# A minibinder and its interface with a DUF58 protein

The target is a DUF58 domain-containing protein from a Planctomycetota bacterium.

Target sequence: MMVAERERELKSLLEEVRRIEVQSKRLVTEMMAGGYSSVFRGSGIEFEEVREYVDGDDPRSVDWNVTARVGRPFVKKFVDERELSMLFLLDLSASMSGGFGCWSARQAAARVCACLGLSAVKNDDKVGLIAFGDDVEKFVPAKKGAAHVLRIIRDCLWLPDAAGKTDLAPPLELALRAVRGRSVLFLVSDFLTSGWAEALSRCALRHDVIAVRLLLPEMTPPERGLVRVRDPESGEVHLVDFGDRQARDAYGSRVAAWRSETDTVLTRLRVDRIDVSIPRTHDPDAIARPISRFFRMREQRGGRR

Starting binder sequence: GNIPGETPEQRRYRIWKRLKRLRKILIFMQEWYQNLLDEGNPDNKDEIEEARERTIQSEKDLLDYIEEAKKM

Modelled complex:
């Protein structure tokens, strides 16, 4: 690759990252206006431990119920979960880079990560990334700061496609070991793979796991014509004649069955989802709408499922 | 434990695959820890300790699985 060509590609990448940051700021402002904390932390500070009062402690923090029971002053030490960790588990499979004029799934993922990650920055929370294919390709440990999130957005766009068959178990297993306590895990994928339910179940027991499901336009058949479609079970692209009603209906049924099966598994595991329909043409609300719907759903419910 | 119907060859592959995964996790934690030490930022003491703890636990997870695998 020529040096001039690589420099041009890097400049274009950084311009796109900057554009994503600007476009995400409206939604981030809405999240800060009261949604973020109720969505990810619930409605208040959790009491974590009680210890005996020592000189230097704030007398107003004394737990008078415990003190009365024990007969000595005790303080509630709020182990304030102020440092919530948010990890994005990004699918690098080739289908995520697949062609569409408006956005690839990777470009949509970068925008989702920007909105959620920058809202975490505003709340002084940590953001990290686990990018994967058949195994983990890159681990970016959770860290605070807007610059760190912008590097994660860059990685969402820049990391090469992973070879091989996508496997969700390695990134989920790494996530289980990469963070302390309960964390928020966004599994960002088109979910064109199998065998993930067991690993996801283990993560969902310990963490707030949210499926960010990228709905590819090539899985929404037009009514006619020779069309490239993606098989939901294999992830492979096939040419199908949608002028043939039997072929069209058969493909539609396969996609519906796959979606229903995936929905059933996620519901059983109590994993909430953010369904991002990748638009065929420019839609300025394509990212904001599903994220806002998710926030509203959680606010009405009072937190995670 | 052993899976019903699993051949000895399938069991060895499953164990090897699991060991490979645990080793890779350990390497990621070691790299995280070492990168923090190399940065030398004194304000990162809590993060350095967290990375250290994750590395120790990942090593323990690997060693524990090695001992369990010997019984398979």
């Amino acid at each position: 690759m020529m040096v001039a060509e690589r420099e041009r590609e890097l400049k274009s990448l950084l311009e796109e990252v900057r554009r994503i940051e600007v476009q995400s700021k409206r939604l981030v402002t809405e999240m800060m206006a009261g949604g973020y904390s109720s969505v990810f932390r619930g409605s208040g500070i959790e009491f974590e431990e009680v210890r005996e009062y020592v000189d230097g402690d704030d007398p107003r923090s004394v737990d008078w119920n415990v003190t009365a029971r024990v007969g000595r002053p005790f303080v509630k030490k709020f182990v304030d979960e102020r440092e919530l960790s948010m990890l994005f588990l990004l699918d690098l499979s080739a289908s995520m880079s697949g062609g569409f004029g408006c956005w690839s799934a990777r470009q949509a993922a970068a925008r989702v990560c920007a909105c959620l990650g920058l809202s975490a920055v505003k709340n002084d929370d940590k953001v990290g990334l686990i990018a994967f294919g058949d195994d983990v390709e890159k681990f970016v440990p959770a860290k605070k700061g807007a610059a760190h999130v912008l590097r994660i957005i860059r990685d969402c766009l820049w990391l090469p496609d992973a070879a091989g068959k996508t496997d969700l178990a390695p990134p989920l297993e790494l996530a289980l070991r990469a963070v302390r306590g309960r964390s928020v895990l966004f599994l960002v994928s088109d979910f064109l793979t199998s065998g993930w339910a067991e690993a996801l179940s283990r993560c969902a027991l310990r963490h707030d796991v949210i499926a960010v499901r990228l709905l590819l336009p090539e899985m929404t058949p037009p009514e006619r014509g020779l069309v490239r479609v993606r098989d939901p079970e294999s992830g492979e692209v096939h040419l199908v004649d949608f002028g043939d009603r039997q072929a069209r209906d058969a493909y539609g049924s396969r996609v519906a069955a796959w979606r229903s099966e995936t929905d059933t598994v996620l519901t059983r595991l109590r994993v909430d989802r953010i369904d991002v329909s990748i638009p065929r043409t420019h839609d300025p609300d394509a990212i904001a709408r599903p994220i806002s719907r998710f926030f509203r759903m959680r606010e009405q419910r009072g937190g995670r499922r | 434990g052993n899976i019903p119907g699993e051949t000895p060859e399938q069991r060895r592959y499953r164990i090897w695959k699991r060991l490979k995964r645990l080793r890779k996790i350990l390497i990621f934690m070691q790299e995280w820890y070492q990168n923090l030490l190399d940065e030398g930022n004194p304000d990162n003491k809590d993060e350095i300790e967290e990375a250290r703890e994750r590395t120790i636990q990942s090593e323990k997870d690997l060693l524990d699985y090695i001992e369990e695998a010997k019984k398979m």

All structures and effects on binding here are computed estimates, presumably reasonable ones, and none has been measured.

## Arginines on the binder's helices

What would you expect from mutating R to N at position 18 and R to Y at position 54 of the starting binder, the first parent? Binder R18 forms a salt bridge with target E173, while binder R54 lies against target V179 and R180 and hydrogen-bonds to the V179 backbone.

Prediction: Expect much weaker binding. The candidate cannot be placed reliably on the target, and the effects of the two mutations cannot be separated.

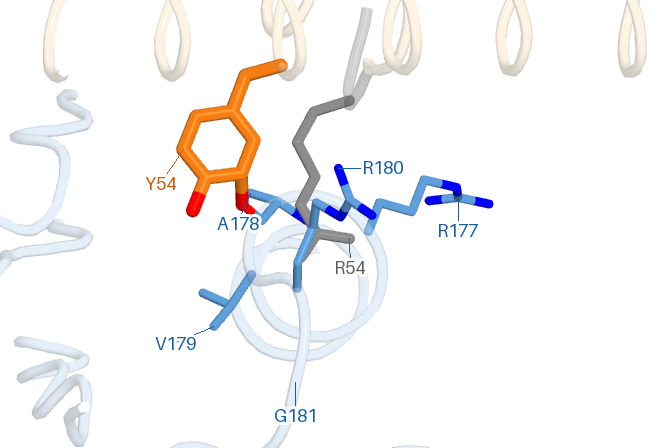
R to Y at position 54 near target R177 to G181, with the old side chain gray, the new one orange and target residues blue. In every panel, a dashed line is a polar contact in that particular model; a bond that most other predictions lack is treated as absent in the text.

Relative to the parent, would R to M at position 54 alone, replacing the side chain that meets target V179 and R180, raise or lower binding?

Prediction: Lower it sharply, most likely. Again no dependable bound arrangement emerges. Methionine is long enough to pack, so the loss suggests that arginine's charged, polar tip matters here.

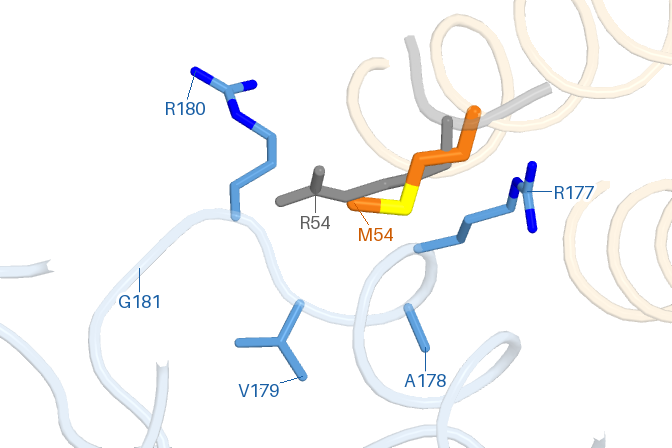
R to M at position 54, beside target R177 to G181.

If you mutate R to F at position 21, does binding go down? This arginine forms salt bridges with target D167 and E173 and rests against P170 and E173.

Prediction: No, it is expected to go up, and this candidate becomes the parent. Binder F21 gives up the salt bridges but still covers target P170 and E173, and binder R54 gains a hydrogen bond to the target R177 backbone. A broad nonpolar ring probably suits the surface around the proline better than a charged group.

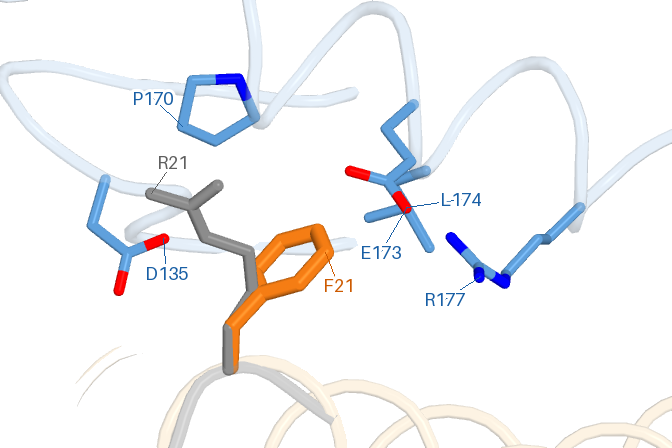
R to F at position 21 near target P170, E173 and L174, with the old binder overlaid on the new pose.

## Helix 1 and its surroundings

What would you expect from I to G at position 27, where the isoleucine makes no lasting contact with the target?

Prediction: Expect roughly unchanged binding, so the parent stays. Glycine makes no lasting contact either, and the position seems to lie outside the binding face.

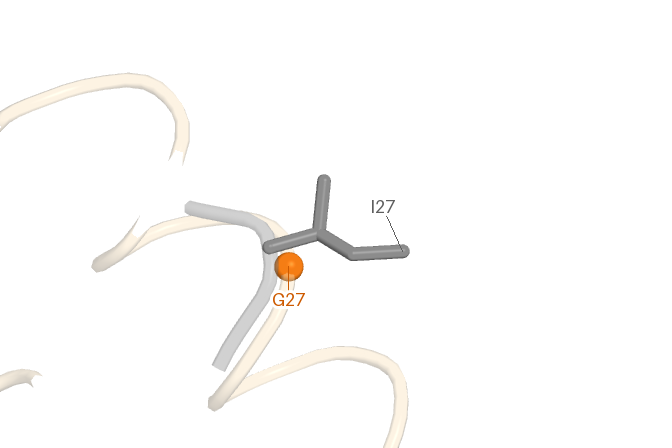
I to G at position 27, with no target residue close enough to draw.

Would F to Q at position 28, together with E to D at position 49, raise or lower binding? Binder F28 sits against target V136, F139 and L174, while binder E49 has no regular partner on the target.

Prediction: Lower it greatly, most likely. No convincing complex forms. A polar amide on that hydrophobic patch is the likelier cause, though this pair does not isolate it.

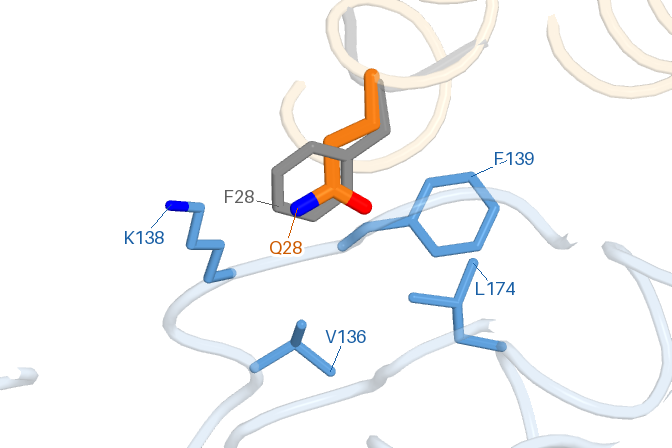
F to Q at position 28, overlaid on the parent's pose near target V136, F139 and L174.

If you introduce I to R at position 25, where the isoleucine touches target L174, does binding go down?

Prediction: Yes, predicted binding drops steeply, and the binder's placement becomes uncertain. A long, charged side chain probably fits poorly against the leucine, and nearby target R177 may repel it.

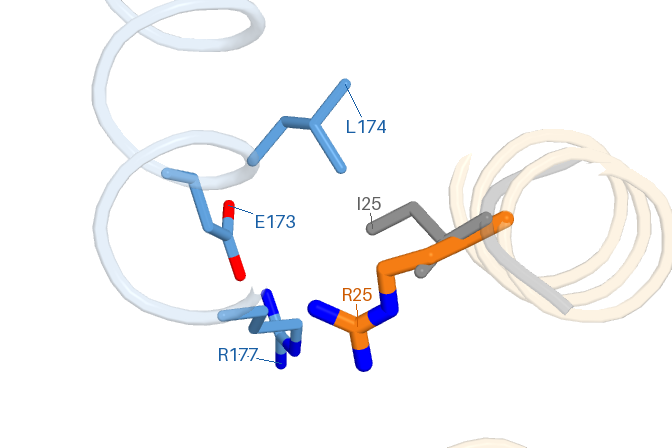
I to R at position 25, overlaid on the parent's pose near target E173, L174 and R177.

What would you expect from R to Q at position 18? The arginine pairs with target E173 but also sits near the like charge of target R177.

Prediction: Expect weaker binding, likely. Binder Q18 holds no steady contact, and binder R54 loses its bond to the target R177 backbone. The salt bridge seems to be worth more than relief from the repulsion.

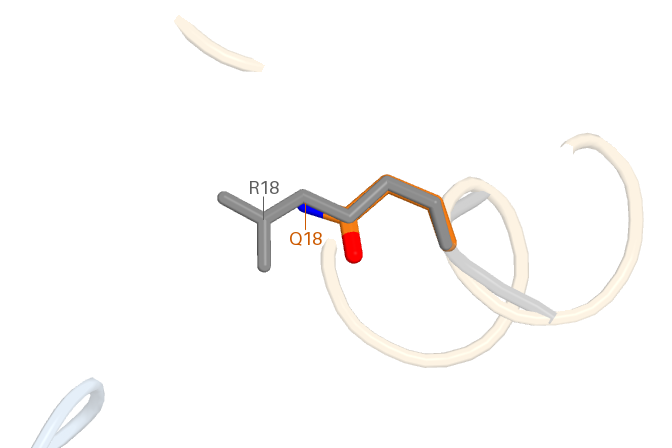
R to Q at position 18, with the old binder overlaid on the new pose and no target residue near enough to draw.

Would F to H at position 21, exchanging the ring that covers target P170 and E173, raise or lower binding?

Prediction: Lower it considerably, most likely. Histidine touches target P170 and hydrogen-bonds to D135 and E173, but binder K24 loses its salt bridge to target D135 and binder F28 leaves target L174. The polar bonds apparently cannot replace a hydrophobic ring.

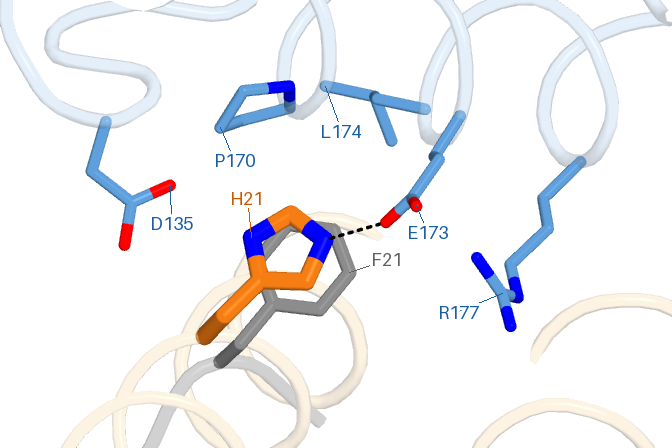
F to H at position 21, among target D135, P170, E173 and L174.

If you combine L to F at position 22 with D to N at position 46, does binding go down? Binder L22 only grazes target R177, and binder D46 has no consistent contact.

Prediction: No, it is expected to hold steady, and the parent is kept. Both new side chains remain peripheral, which may explain the tolerance. Binder R54 loses its bonds to the target backbone here, so those bonds alone may not explain its importance.

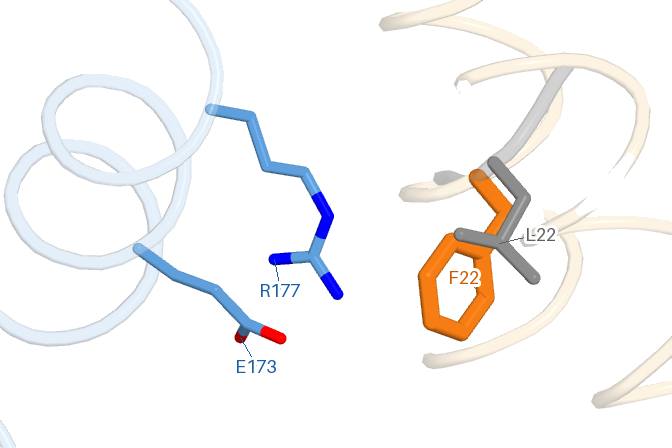
L to F at position 22, near target E173 and R177.

What would you expect from R to P at position 18 plus E to G at position 53? Binder R18 pairs with target E173, and binder E53 has no stable contact in this parent.

Prediction: Expect far weaker binding, probably. Neither new residue engages the target. Beyond the lost salt bridge, proline and glycine both tend to destabilize helices, so either could contribute.

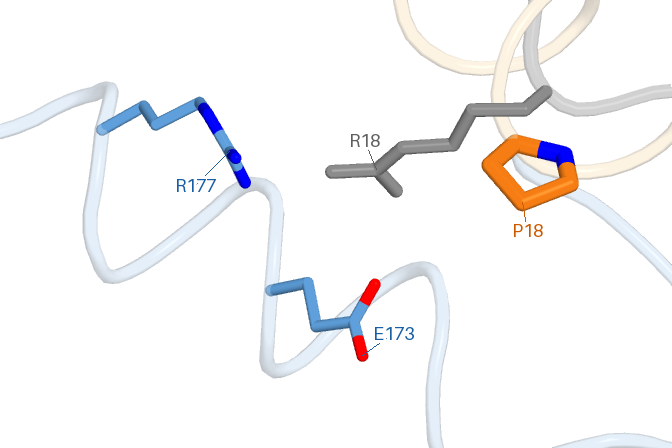
R to P at position 18, near target E173 and R177.

Would F to V at position 28, the binder's contact with target V136, F139 and L174, raise or lower binding?

Prediction: Lower it severely, most likely. The candidate finds no reliable position on the target. Valine is hydrophobic but short, which suggests that this patch also needs the ring's reach and area.

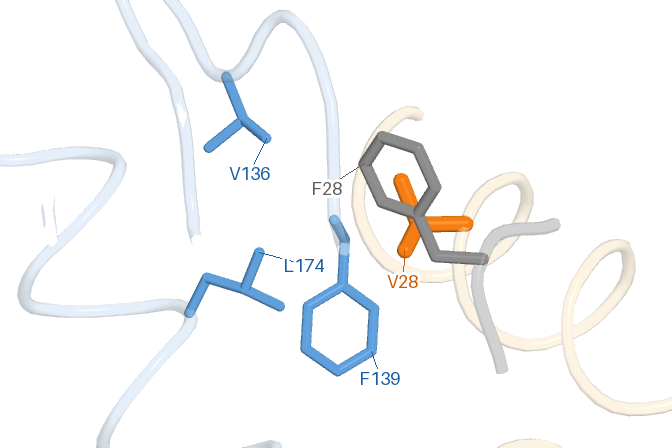
F to V at position 28, facing target V136, F139 and L174.

## The target loop at V179 and R180

If you mutate E to Y at position 50, does binding go down? In the parent, this helix 2 glutamate only brushes target K126, A178, V179 and R180.

Prediction: No, predicted binding rises substantially, and this candidate becomes the parent. Tyrosine lies against target V179 and R180 and hydrogen-bonds to the V179 backbone, taking over contacts from binder R54. Binder K17 also gains a salt bridge with target D167. The ring probably gives the loop a packing surface that glutamate lacks.

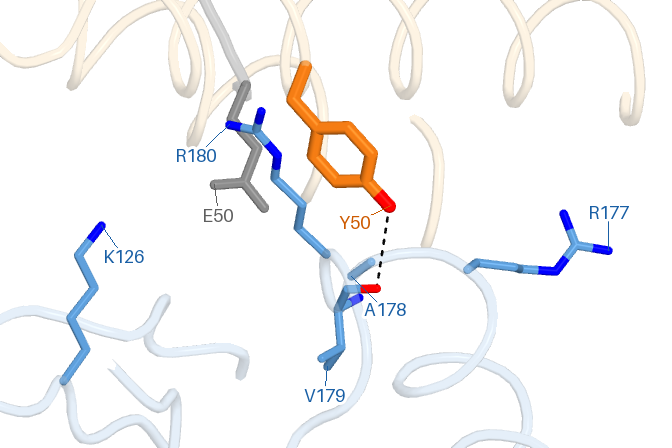
E to Y at position 50, beside target K126 and R177 to R180.

## The target's strand and neighboring loops

What would you expect from K to R at position 20 with I to V at position 25? Binder K20 scarcely reaches target D135, and binder I25 touches target L174.

Prediction: Expect stronger binding, probably, and both mutations pass into the new parent. Binder R20 forms salt bridges with target D134 and D135, binder V25 keeps the leucine contact, and binder F21 now reaches target L174 and R177. Better charge pairing, room freed by the smaller valine, or both could be responsible.

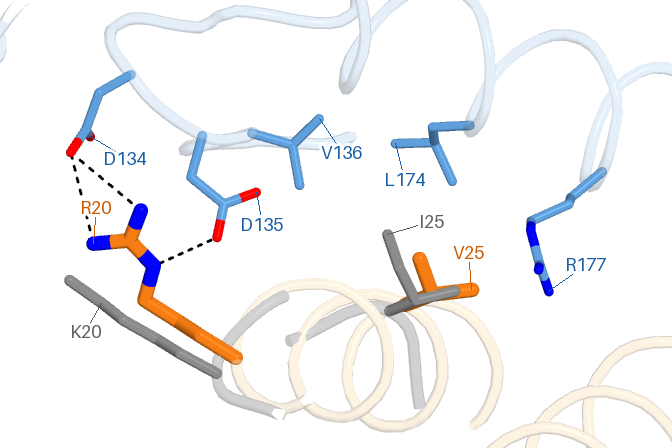
K to R at position 20 and I to V at position 25, with target D134, D135, V136, L174 and R177.

Would F to N at position 21 raise or lower binding? The ring now nestles among target V136, P170, E173, L174 and R177.

Prediction: Lower it, most likely. Asparagine hydrogen-bonds to target D135 in place of that packing, and binder F28 loses touch with target E137 and L174. As with histidine, polar contacts seem a poor trade for filling this site.

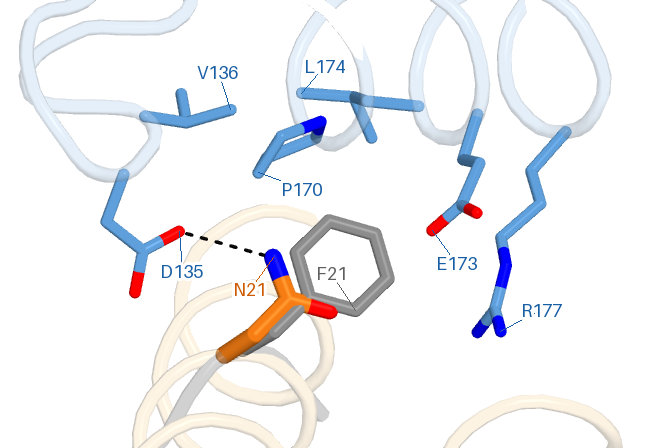
F to N at position 21, among target D135, V136, P170, E173, L174 and R177.

If you introduce F to R at position 28 and W to L at position 32, does binding go down? Binder F28 spans target V136 to F139 and L174, while binder W32 covers target F139 and P141.

Prediction: Yes, modelled binding falls a long way. Arginine still touches target V136 and F139 and bonds to the V136 backbone, but misses L174. Leucine reaches only target P141. Reduced hydrophobic coverage is the likely cause, with each mutation's share unknown.

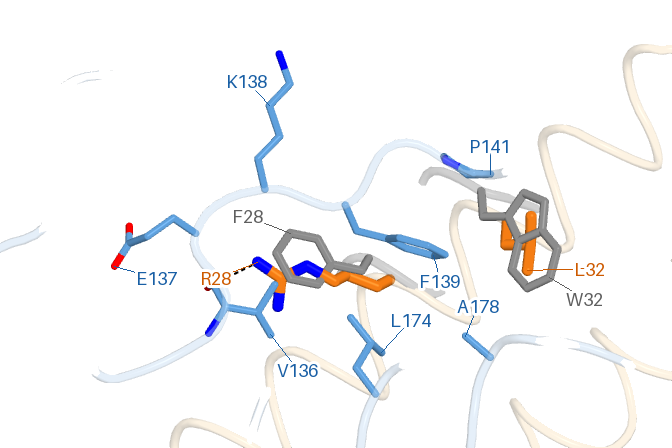
F to R at position 28 and W to L at position 32, along target V136 to F139, P141 and L174.

What would you expect from K to Y at position 24 and D to W at position 61? Binder K24 lies on target V136, bonds to its backbone and pairs with target E137. Binder D61 forms a salt bridge with target R177.

Prediction: Expect much weaker binding, likely, with no trustworthy complex to inspect. Each mutation replaces a paired charge with a bulky ring, so lost salt bridges or crowding at either site could be to blame.

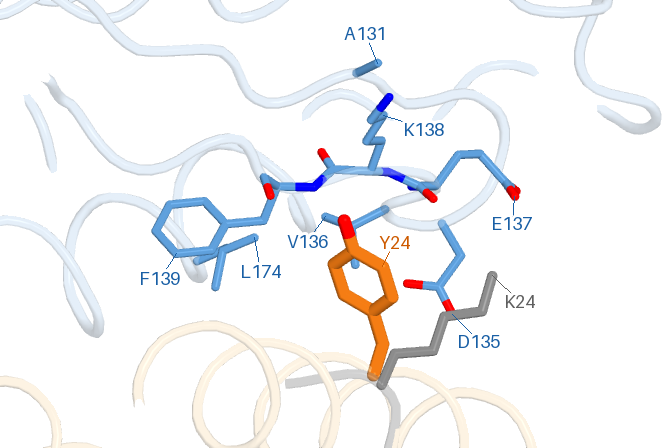
K to Y at position 24, overlaid on the parent's pose near target D135 to F139.

Would Q to K at position 30 with Y to F at position 50 raise or lower binding? Binder Q30 has no persistent contact, and in this parent binder Y50 leans on target R180.

Prediction: Neither; binding likely stays about the same, and the parent is retained. The lysine also stays off the target, while phenylalanine lies against target A178, V179 and R180. This suggests that the ring matters more than the hydroxyl.

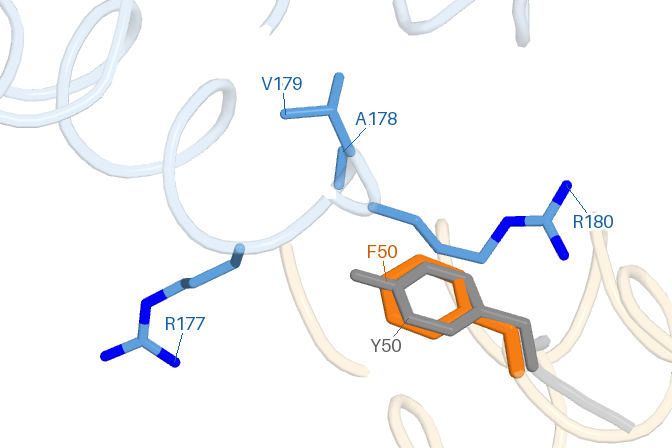
Y to F at position 50, beside target R177 to R180.

## The whole interface

The best candidate carries K to R at position 20, R to F at position 21, I to V at position 25 and E to Y at position 50. Its interface is modelled with confidence, and its predicted binding is far stronger than the starting binder's.

Its sequence: GNIPGETPEQRRYRIWKRLRFLRKVLIFMQEWYQNLLDEGNPDNKDEIEYARERTIQSEKDLLDYIEEAKKM

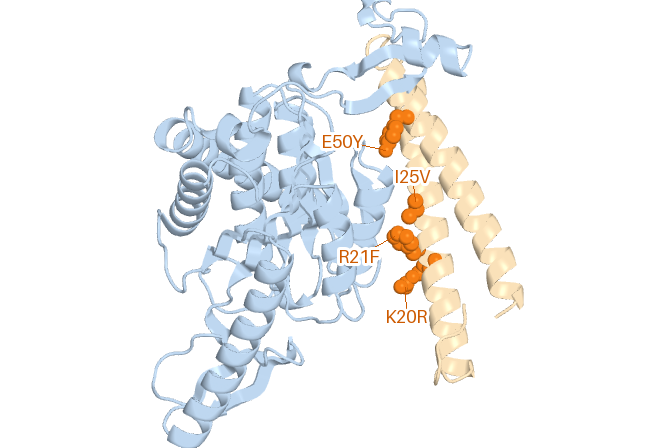
The whole final complex, with the target pale blue, the binder pale orange and side chains that differ from the start as orange spheres.

The predictions favor a hydrophobic stripe along binder helix 1. It has phenylalanine at 21 against target P170 and L174, a compact nonpolar residue at 25, and phenylalanine at 28 across target V136, F139 and L174. Binder M29 and W32 extend the stripe toward target A178 and P141, though neither is tested alone. On helix 2, the predictions favor an aromatic ring at 50 against target R180, with arginine kept at 54.

Around this core, the favored design pairs charges: binder K17 with target D167, binder R18 with target E173, binder R20 with target D134 and D135, binder K24 with target E137, and binder D61 with target R177. Among these, only position 18 is tested by a single mutation.

Changes at binder positions 22, 27, 30 and 46 appear tolerated. The predictions argue against polar residues at 21, small or polar ones at 28, arginine at 25, and removing the arginines at 18 or 54. Paired mutations also suggest caution with helix-breaking residues at 18 and 53, and with bulky rings in place of the charges at 24 and 61.